# Mutating a nanobody against PrtN

The target was the pyocin activator protein PrtN from an unclassified Bradyrhizobium.

Target sequence, possibly a single domain: MLTGDCMTMLDLRQHYSSGGKPASRSFIYALEAQGELPPSVLLGGKRVWSRHAVLERDAARFRKAEERAVSSGKAA

Starting nanobody, numbered sequentially: EVQLVESGGGLVQAGGSLRLFCAASGFSDQNDWIAWLRQAPGKRREWVALILDSEFREYADSVKDRFTISRDNAKNTVSLQMNSLKPEDTAIYFCARLDFGGIDLWGQGTQVTVSS

Modelled complex:
Amino acid sequence: MLTGDCMTMLDLRQHYSSGGKPASRSFIYALEAQGELPPSVLLGGKRVWSRHAVLERDAARFRKAEERAVSSGKAA
Amino acid sequence: EVQLVESGGGLVQAGGSLRLFCAASGFSDQNDWIAWLRQAPGKRREWVALILDSEFREYADSVKDRFTISRDNAKNTVSLQMNSLKPEDTAIYFCARLDFGGIDLWGQGTQVTVSS
């Protein structure tokens, strides 16, 4: 059982919750279309994503955003 | 409303250690995404460490193997253990909460000064 290593659609929706509300399926599909999620795989007929790969993409997105904010200067 | 409060800053000699704490006041999710950033006078802000869930951590190359970010769910705090401190680590250290779009909440910062 690899449930801790994998995320389902429900897990992803919860993972990207905002204001206590899970993200929509449309938001998750948009992330996938933009390459902001790793490729999904089928595990026992269930579509899942690697937790570590999702988190790597999240971290990379933060690092890129922070570098861009610093390079463009900032208001206090 | 959630606020982030840093503590643990101060003056330390080079080679020494210091532990910073970031506490959420008000309601907070135990798995909030937290980063530590720092800014020295006359320099650009730089990210230092991040923790995205209970297990995923990353560090800037300049602090890797010297700094450790940790989460204490019982106390709803994130800490930054800083070992082998150098004068170059002198800065104001901020904790920040992240969401998908970046930083959505900043702490006020805590000064760390490392004397040679």

All structures and outcomes here were computed, with a prediction rather than an assay deciding each comparison.

Round 1. In the modelled complex, the F100P variant bound far less favorably than the starting design, the initial reference. In the binder's CDR3, F100 had rested against target Y16, F27, L31 and R61, with a backbone hydrogen bond to R61. The variant could not be placed reliably, plausibly because proline both removes the aromatic ring and constrains the backbone.

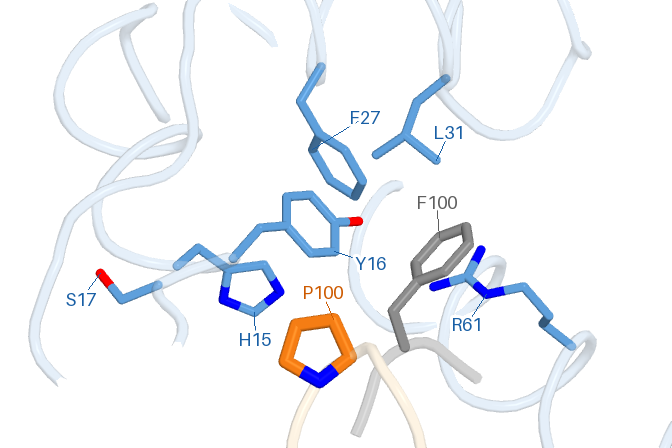
F100P with target H15, Y16, F27, L31 and R61, showing the old side chain in gray, the new in orange and the target's residues in blue. Here and below, any dashes link polar atoms that lie close in one sampled model; only those that persist from model to model count as bonds in the text.

Round 2. What L50V did to predicted binding was weaken it. The CDR2 leucine had reached target A59 and F62, whereas valine made no lasting contact. Both are hydrophobic, so the problem was probably the shorter reach.

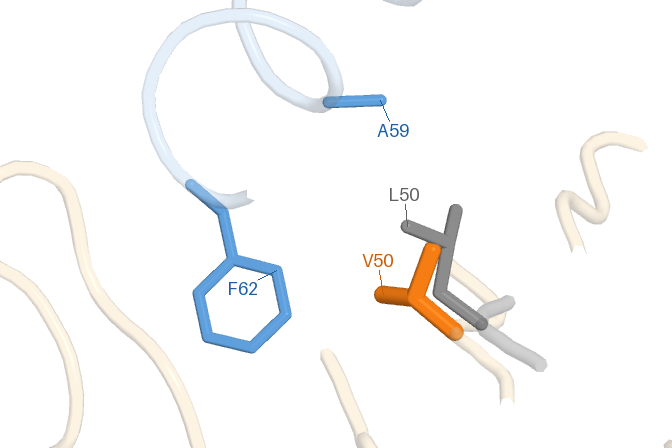
L50V beside target A59 and F62.

Round 3. Where F56V was made, computed affinity dropped steeply. This CDR2 ring had lain along a target helix, across H52, L55, E56 and A59. No dependable binding mode emerged with valine, which is probably too small to cover that surface.

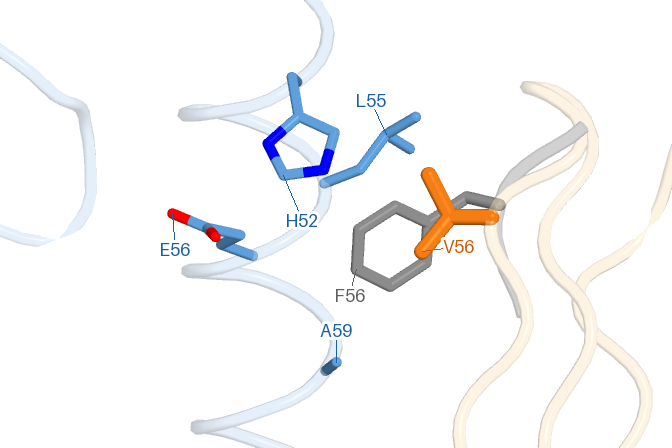
F56V, superimposed on the reference pose, with target H52, L55, E56 and A59.

Round 4. The binder was modified through E58L, and its predicted affinity fell sharply. Binder E58 had formed a salt bridge with target R63, which leucine cannot replace. The variant's placement was uncertain, suggesting that the charge pair helped position CDR2.

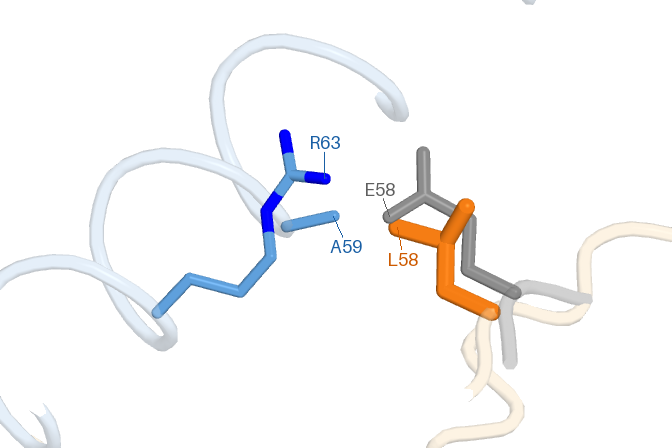
E58L near target A59 and R63.

Round 5. The short version for W33L/E58S was much worse expected binding. W33 in CDR1 had contacted target H15, Y16 and D58, and binder E58 had paired with target R63. With both ring and charge gone, the complex was poorly defined, and the cost could not be divided between the mutations.

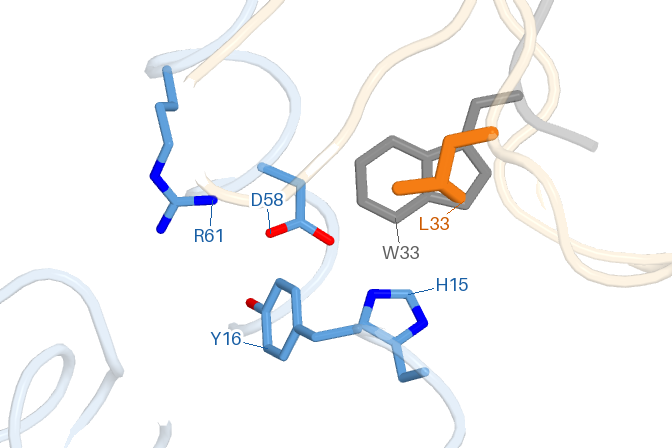
W33L among target H15, Y16, D58 and R61.

Round 6. Relative to the reference, A35Y made the modelled interaction far weaker. The small CDR1 alanine had sat directly against target F62. There was probably no room for tyrosine, although the variant gave no trustworthy structure in which to check for a clash.

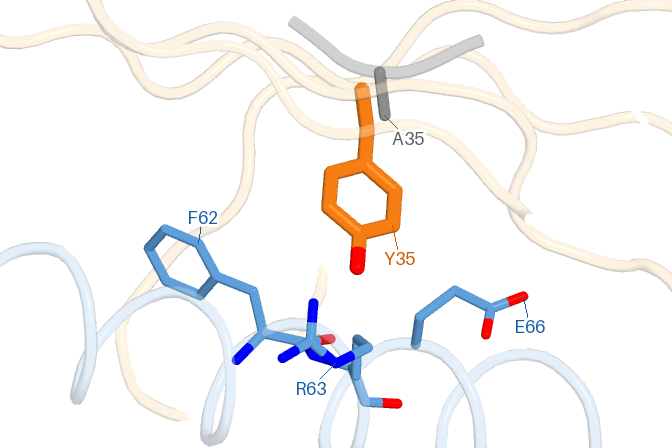
A35Y with target F62, R63 and E66.

Round 7. In the computed complex, F56Y/F100Y bound about as favorably as the reference, which stayed in place. Binder Y56 touched target H52 and L55 but no longer E56 or A59. Binder Y100 kept target Y16, F27 and the backbone hydrogen bond to R61, while losing the packing against L31 and R61. Retaining both aromatic rings apparently preserved enough of the fit.

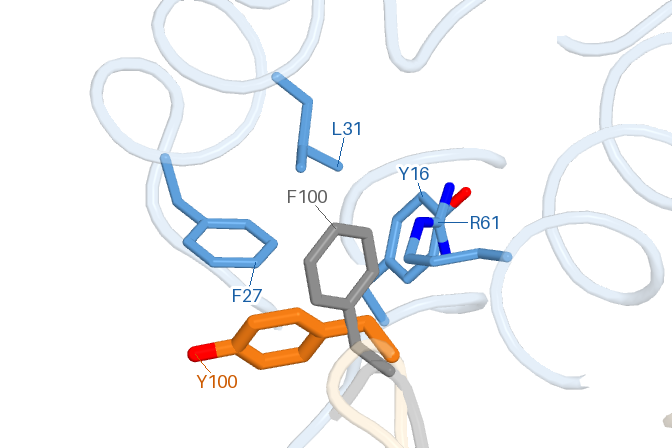
F100Y against target Y16, F27, L31 and R61.

Round 8. The predicted effect of F56R/F100Y was to weaken binding greatly. No convincing complex was found. The variant differed from the previous one only at binder position 56, which implicated arginine: a flexible, charged chain seemed a poor substitute for a ring against target H52 and L55.

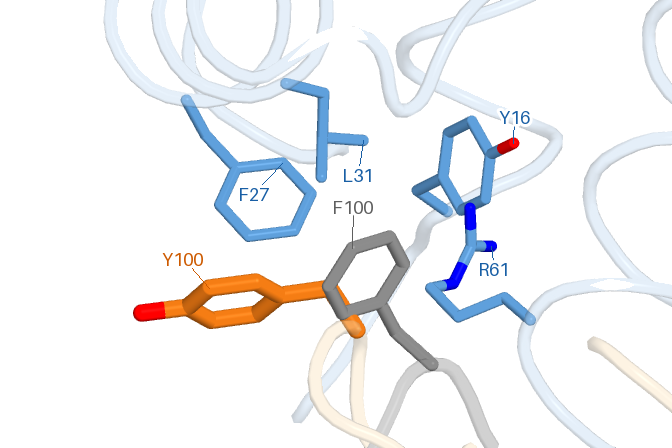
The F100Y mutation of F56R/F100Y, with target Y16, F27, L31 and R61.

Round 9. Where F56Y was made alone, predicted affinity climbed, and this variant became the reference. Tyrosine covered target H52, L55, E56 and A59 just as phenylalanine had, so the contacts did not explain the gain, though a hydroxyl may suit this partly polar surface. By comparison, F100Y appeared to have cancelled the benefit in round 7.

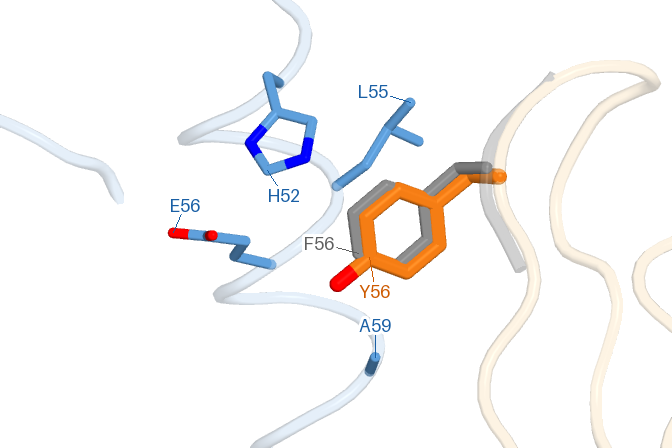
F56Y alongside target H52, L55, E56 and A59.

Round 10. The new reference was altered through Y56R/E58W, and its computed affinity fell a long way. The pair removed both the ring lying on the target helix and the acid facing target R63. The binder had no well-defined position, in keeping with earlier losses at each site.

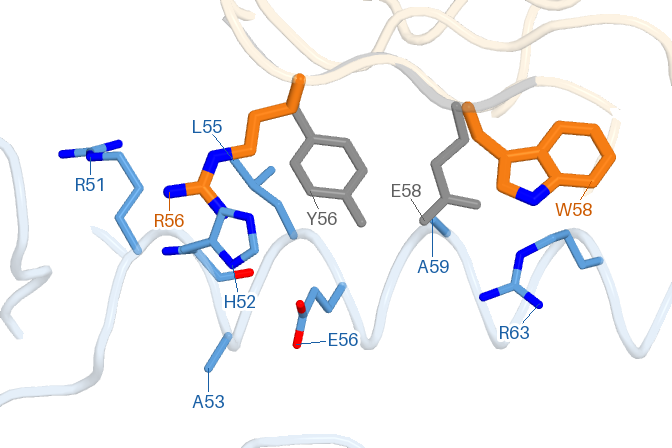
Y56R/E58W, overlaid on the reference pose, with target H52, L55, E56, A59 and R63.

Round 11. For W33Y, the prediction in brief was worse binding. Tyrosine hydrogen-bonded to target H15 and D58 and still leaned on D58, but gave up tryptophan's packing against H15 and Y16. Binder L52 also lost target D58. The new polar bonds apparently did not repay the loss of the broader ring.

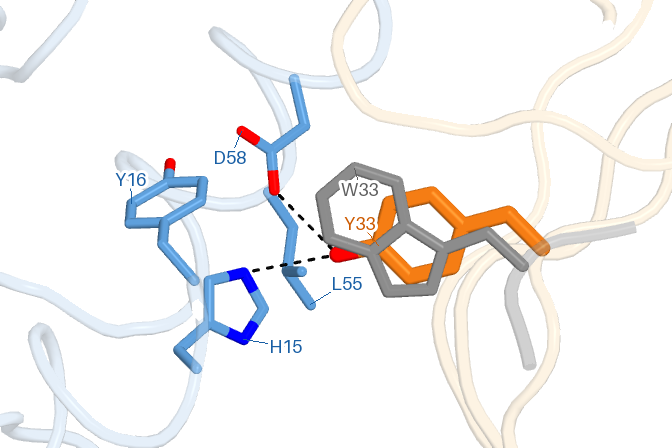
W33Y with target H15, Y16, L55 and D58.

Round 12. Compared with the reference, D53V made the predicted interaction weaker. The CDR2 aspartate had only grazed target L55, and valine found no stable partner. Nearby, binder L52 lost target D58 and A59, and binder Y56 lost A59, suggesting that the mutation shifted the loop.

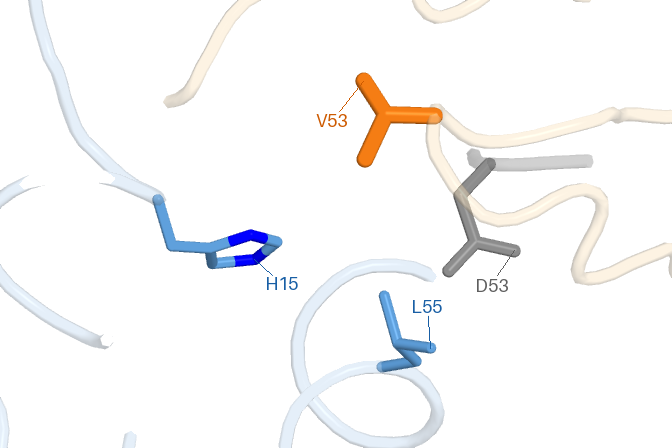
D53V near target H15 and L55.

Round 13. Modelled with the target, D53Y/F100H bound far less favorably than the reference. Its geometry was too uncertain to read contacts from. Histidine is smaller and more polar than phenylalanine and may have suited target Y16, F27 and L31 poorly, but D53Y, near target L55, could also have contributed.

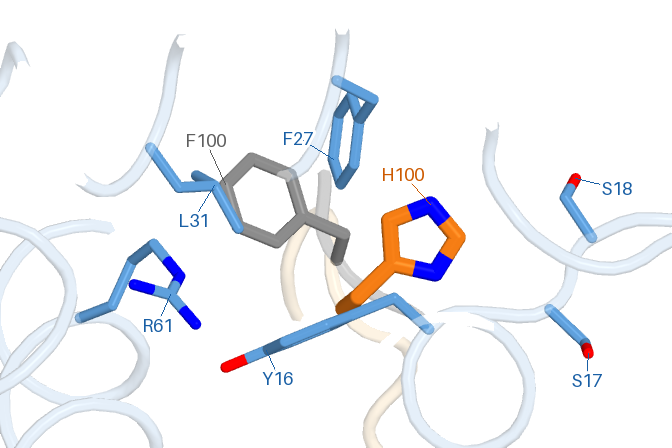
F100H among target Y16, F27, L31 and R61.

Round 14. What L50I/F100W did to computed binding was weaken it severely. Binder I50 kept target F62 but lost A59, and of phenylalanine's partners W100 retained only target F27. Binder W47, L52 and Y56 also lost target F62, D58 and A59, respectively. Altered branching, a bulkier ring or both seemed to have disturbed the wider fit.

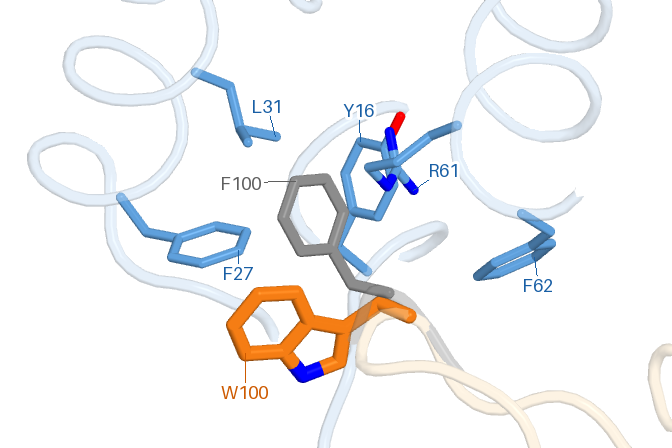
F100W with target Y16, F27, L31, R61 and F62.

Round 15. With Y56G/E58Y in place, expected affinity dropped heavily. Glycine merely brushed target L55. Binder Y58 settled against target L55 and A59 and hydrogen-bonded to the E56 backbone, while binder F100 and W106 picked up target E36 and A76, respectively. These additions apparently could not make up for the missing ring at 56 and the lost salt bridge to target R63.

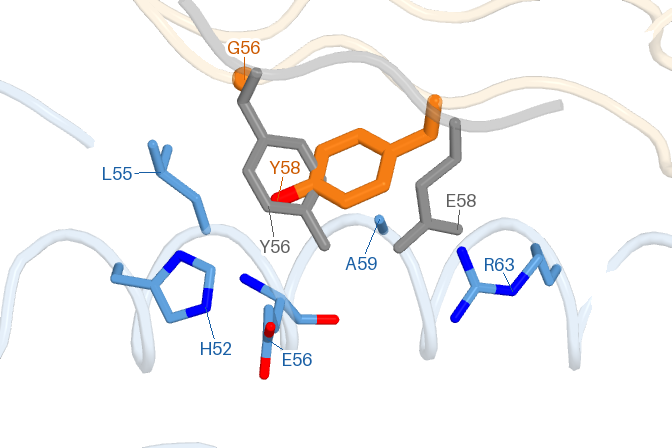
Y56G/E58Y beside target H52, L55, E56, A59 and R63.

Round 16. CDR3 was modified through L98F/G101R, and predicted affinity rose, so both mutations joined F56Y in the reference. Binder F98 met target F62, as leucine had, and R101 lightly touched target S18, where glycine had had no regular partner. Meanwhile binder L52 lost target D58 and A59, and binder F100 lost its backbone hydrogen bond to target R61. Ring-to-ring packing on F62 might explain the gain, but neither mutation was tested alone.

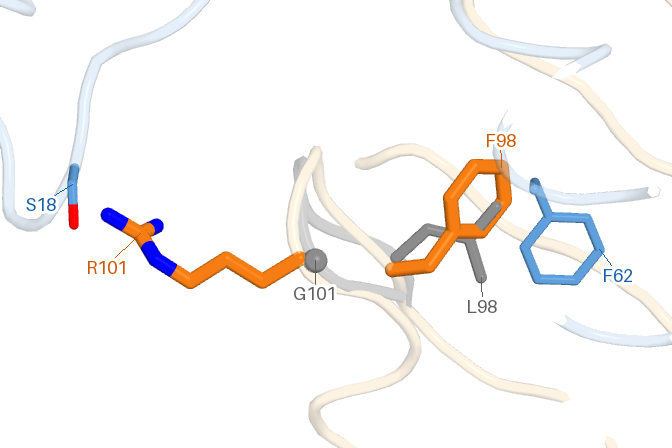
L98F/G101R with target S18 and F62.

Round 17. The short version for D53P/S54Y was better predicted binding, and both mutations were kept. In the current reference, binder D53 had formed a salt bridge with target R51, while S54 had made no consistent contact. Now P53 rested on target H15, Y54 lay against target R51 and L55, and binder L52 regained target A59. The added packing, perhaps with a stiffer loop, seemed to outweigh the lost charge pair, though the credit could not be split.

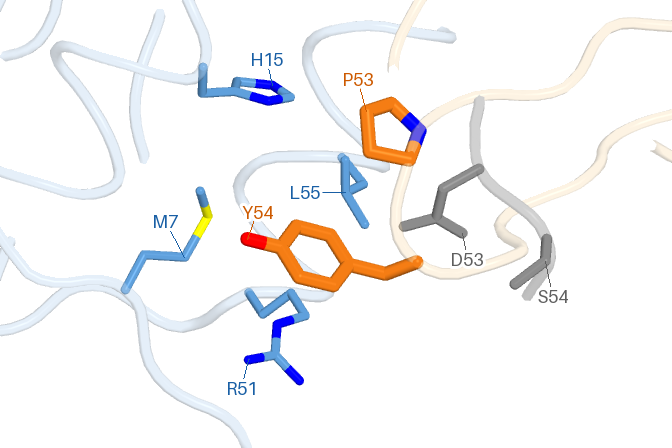
D53P/S54Y among target M7, H15, R51 and L55.

The best design overall carried D53P/S54Y/F56Y/L98F/G101R. It had a confidently modelled interface and was predicted to bind far better than the starting nanobody.

Final sequence: EVQLVESGGGLVQAGGSLRLFCAASGFSDQNDWIAWLRQAPGKRREWVALILPYEYREYADSVKDRFTISRDNAKNTVSLQMNSLKPEDTAIYFCARFDFRGIDLWGQGTQVTVSS

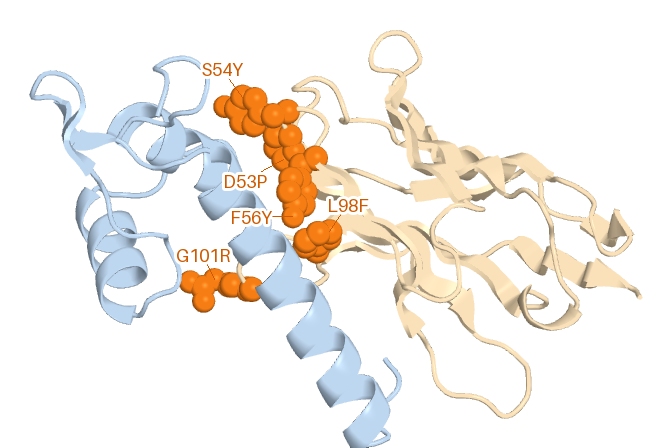
The whole final complex, with the target in pale blue, the binder in pale orange and side chains that differ from the start as orange spheres.

Taken together, the predictions favored a binder that laid well-fitted rings against the target's helices. They preferred tryptophan at binder position 33 for target H15, Y16 and D58, tyrosine at 56 for target H52, L55, E56 and A59, and phenylalanine at 100 for target Y16, F27, L31 and R61. Around target F62 they favored a small residue at binder position 35 and leucine at 50, and every variant lacking the glutamate at 58, opposite target R63, fared far worse. Binder F98 with R101, and P53 with Y54, were favored as pairs. Binder L37, R44, R45, W47 and I103 also contacted the target but were never varied.

The predictions argued against shrinking the aromatic anchors, putting arginine at 56 or valine at 53, crowding position 35 and shortening position 50. Even conservative swaps could cost predicted affinity, and the variants that traded a broad ring for new hydrogen bonds came out behind.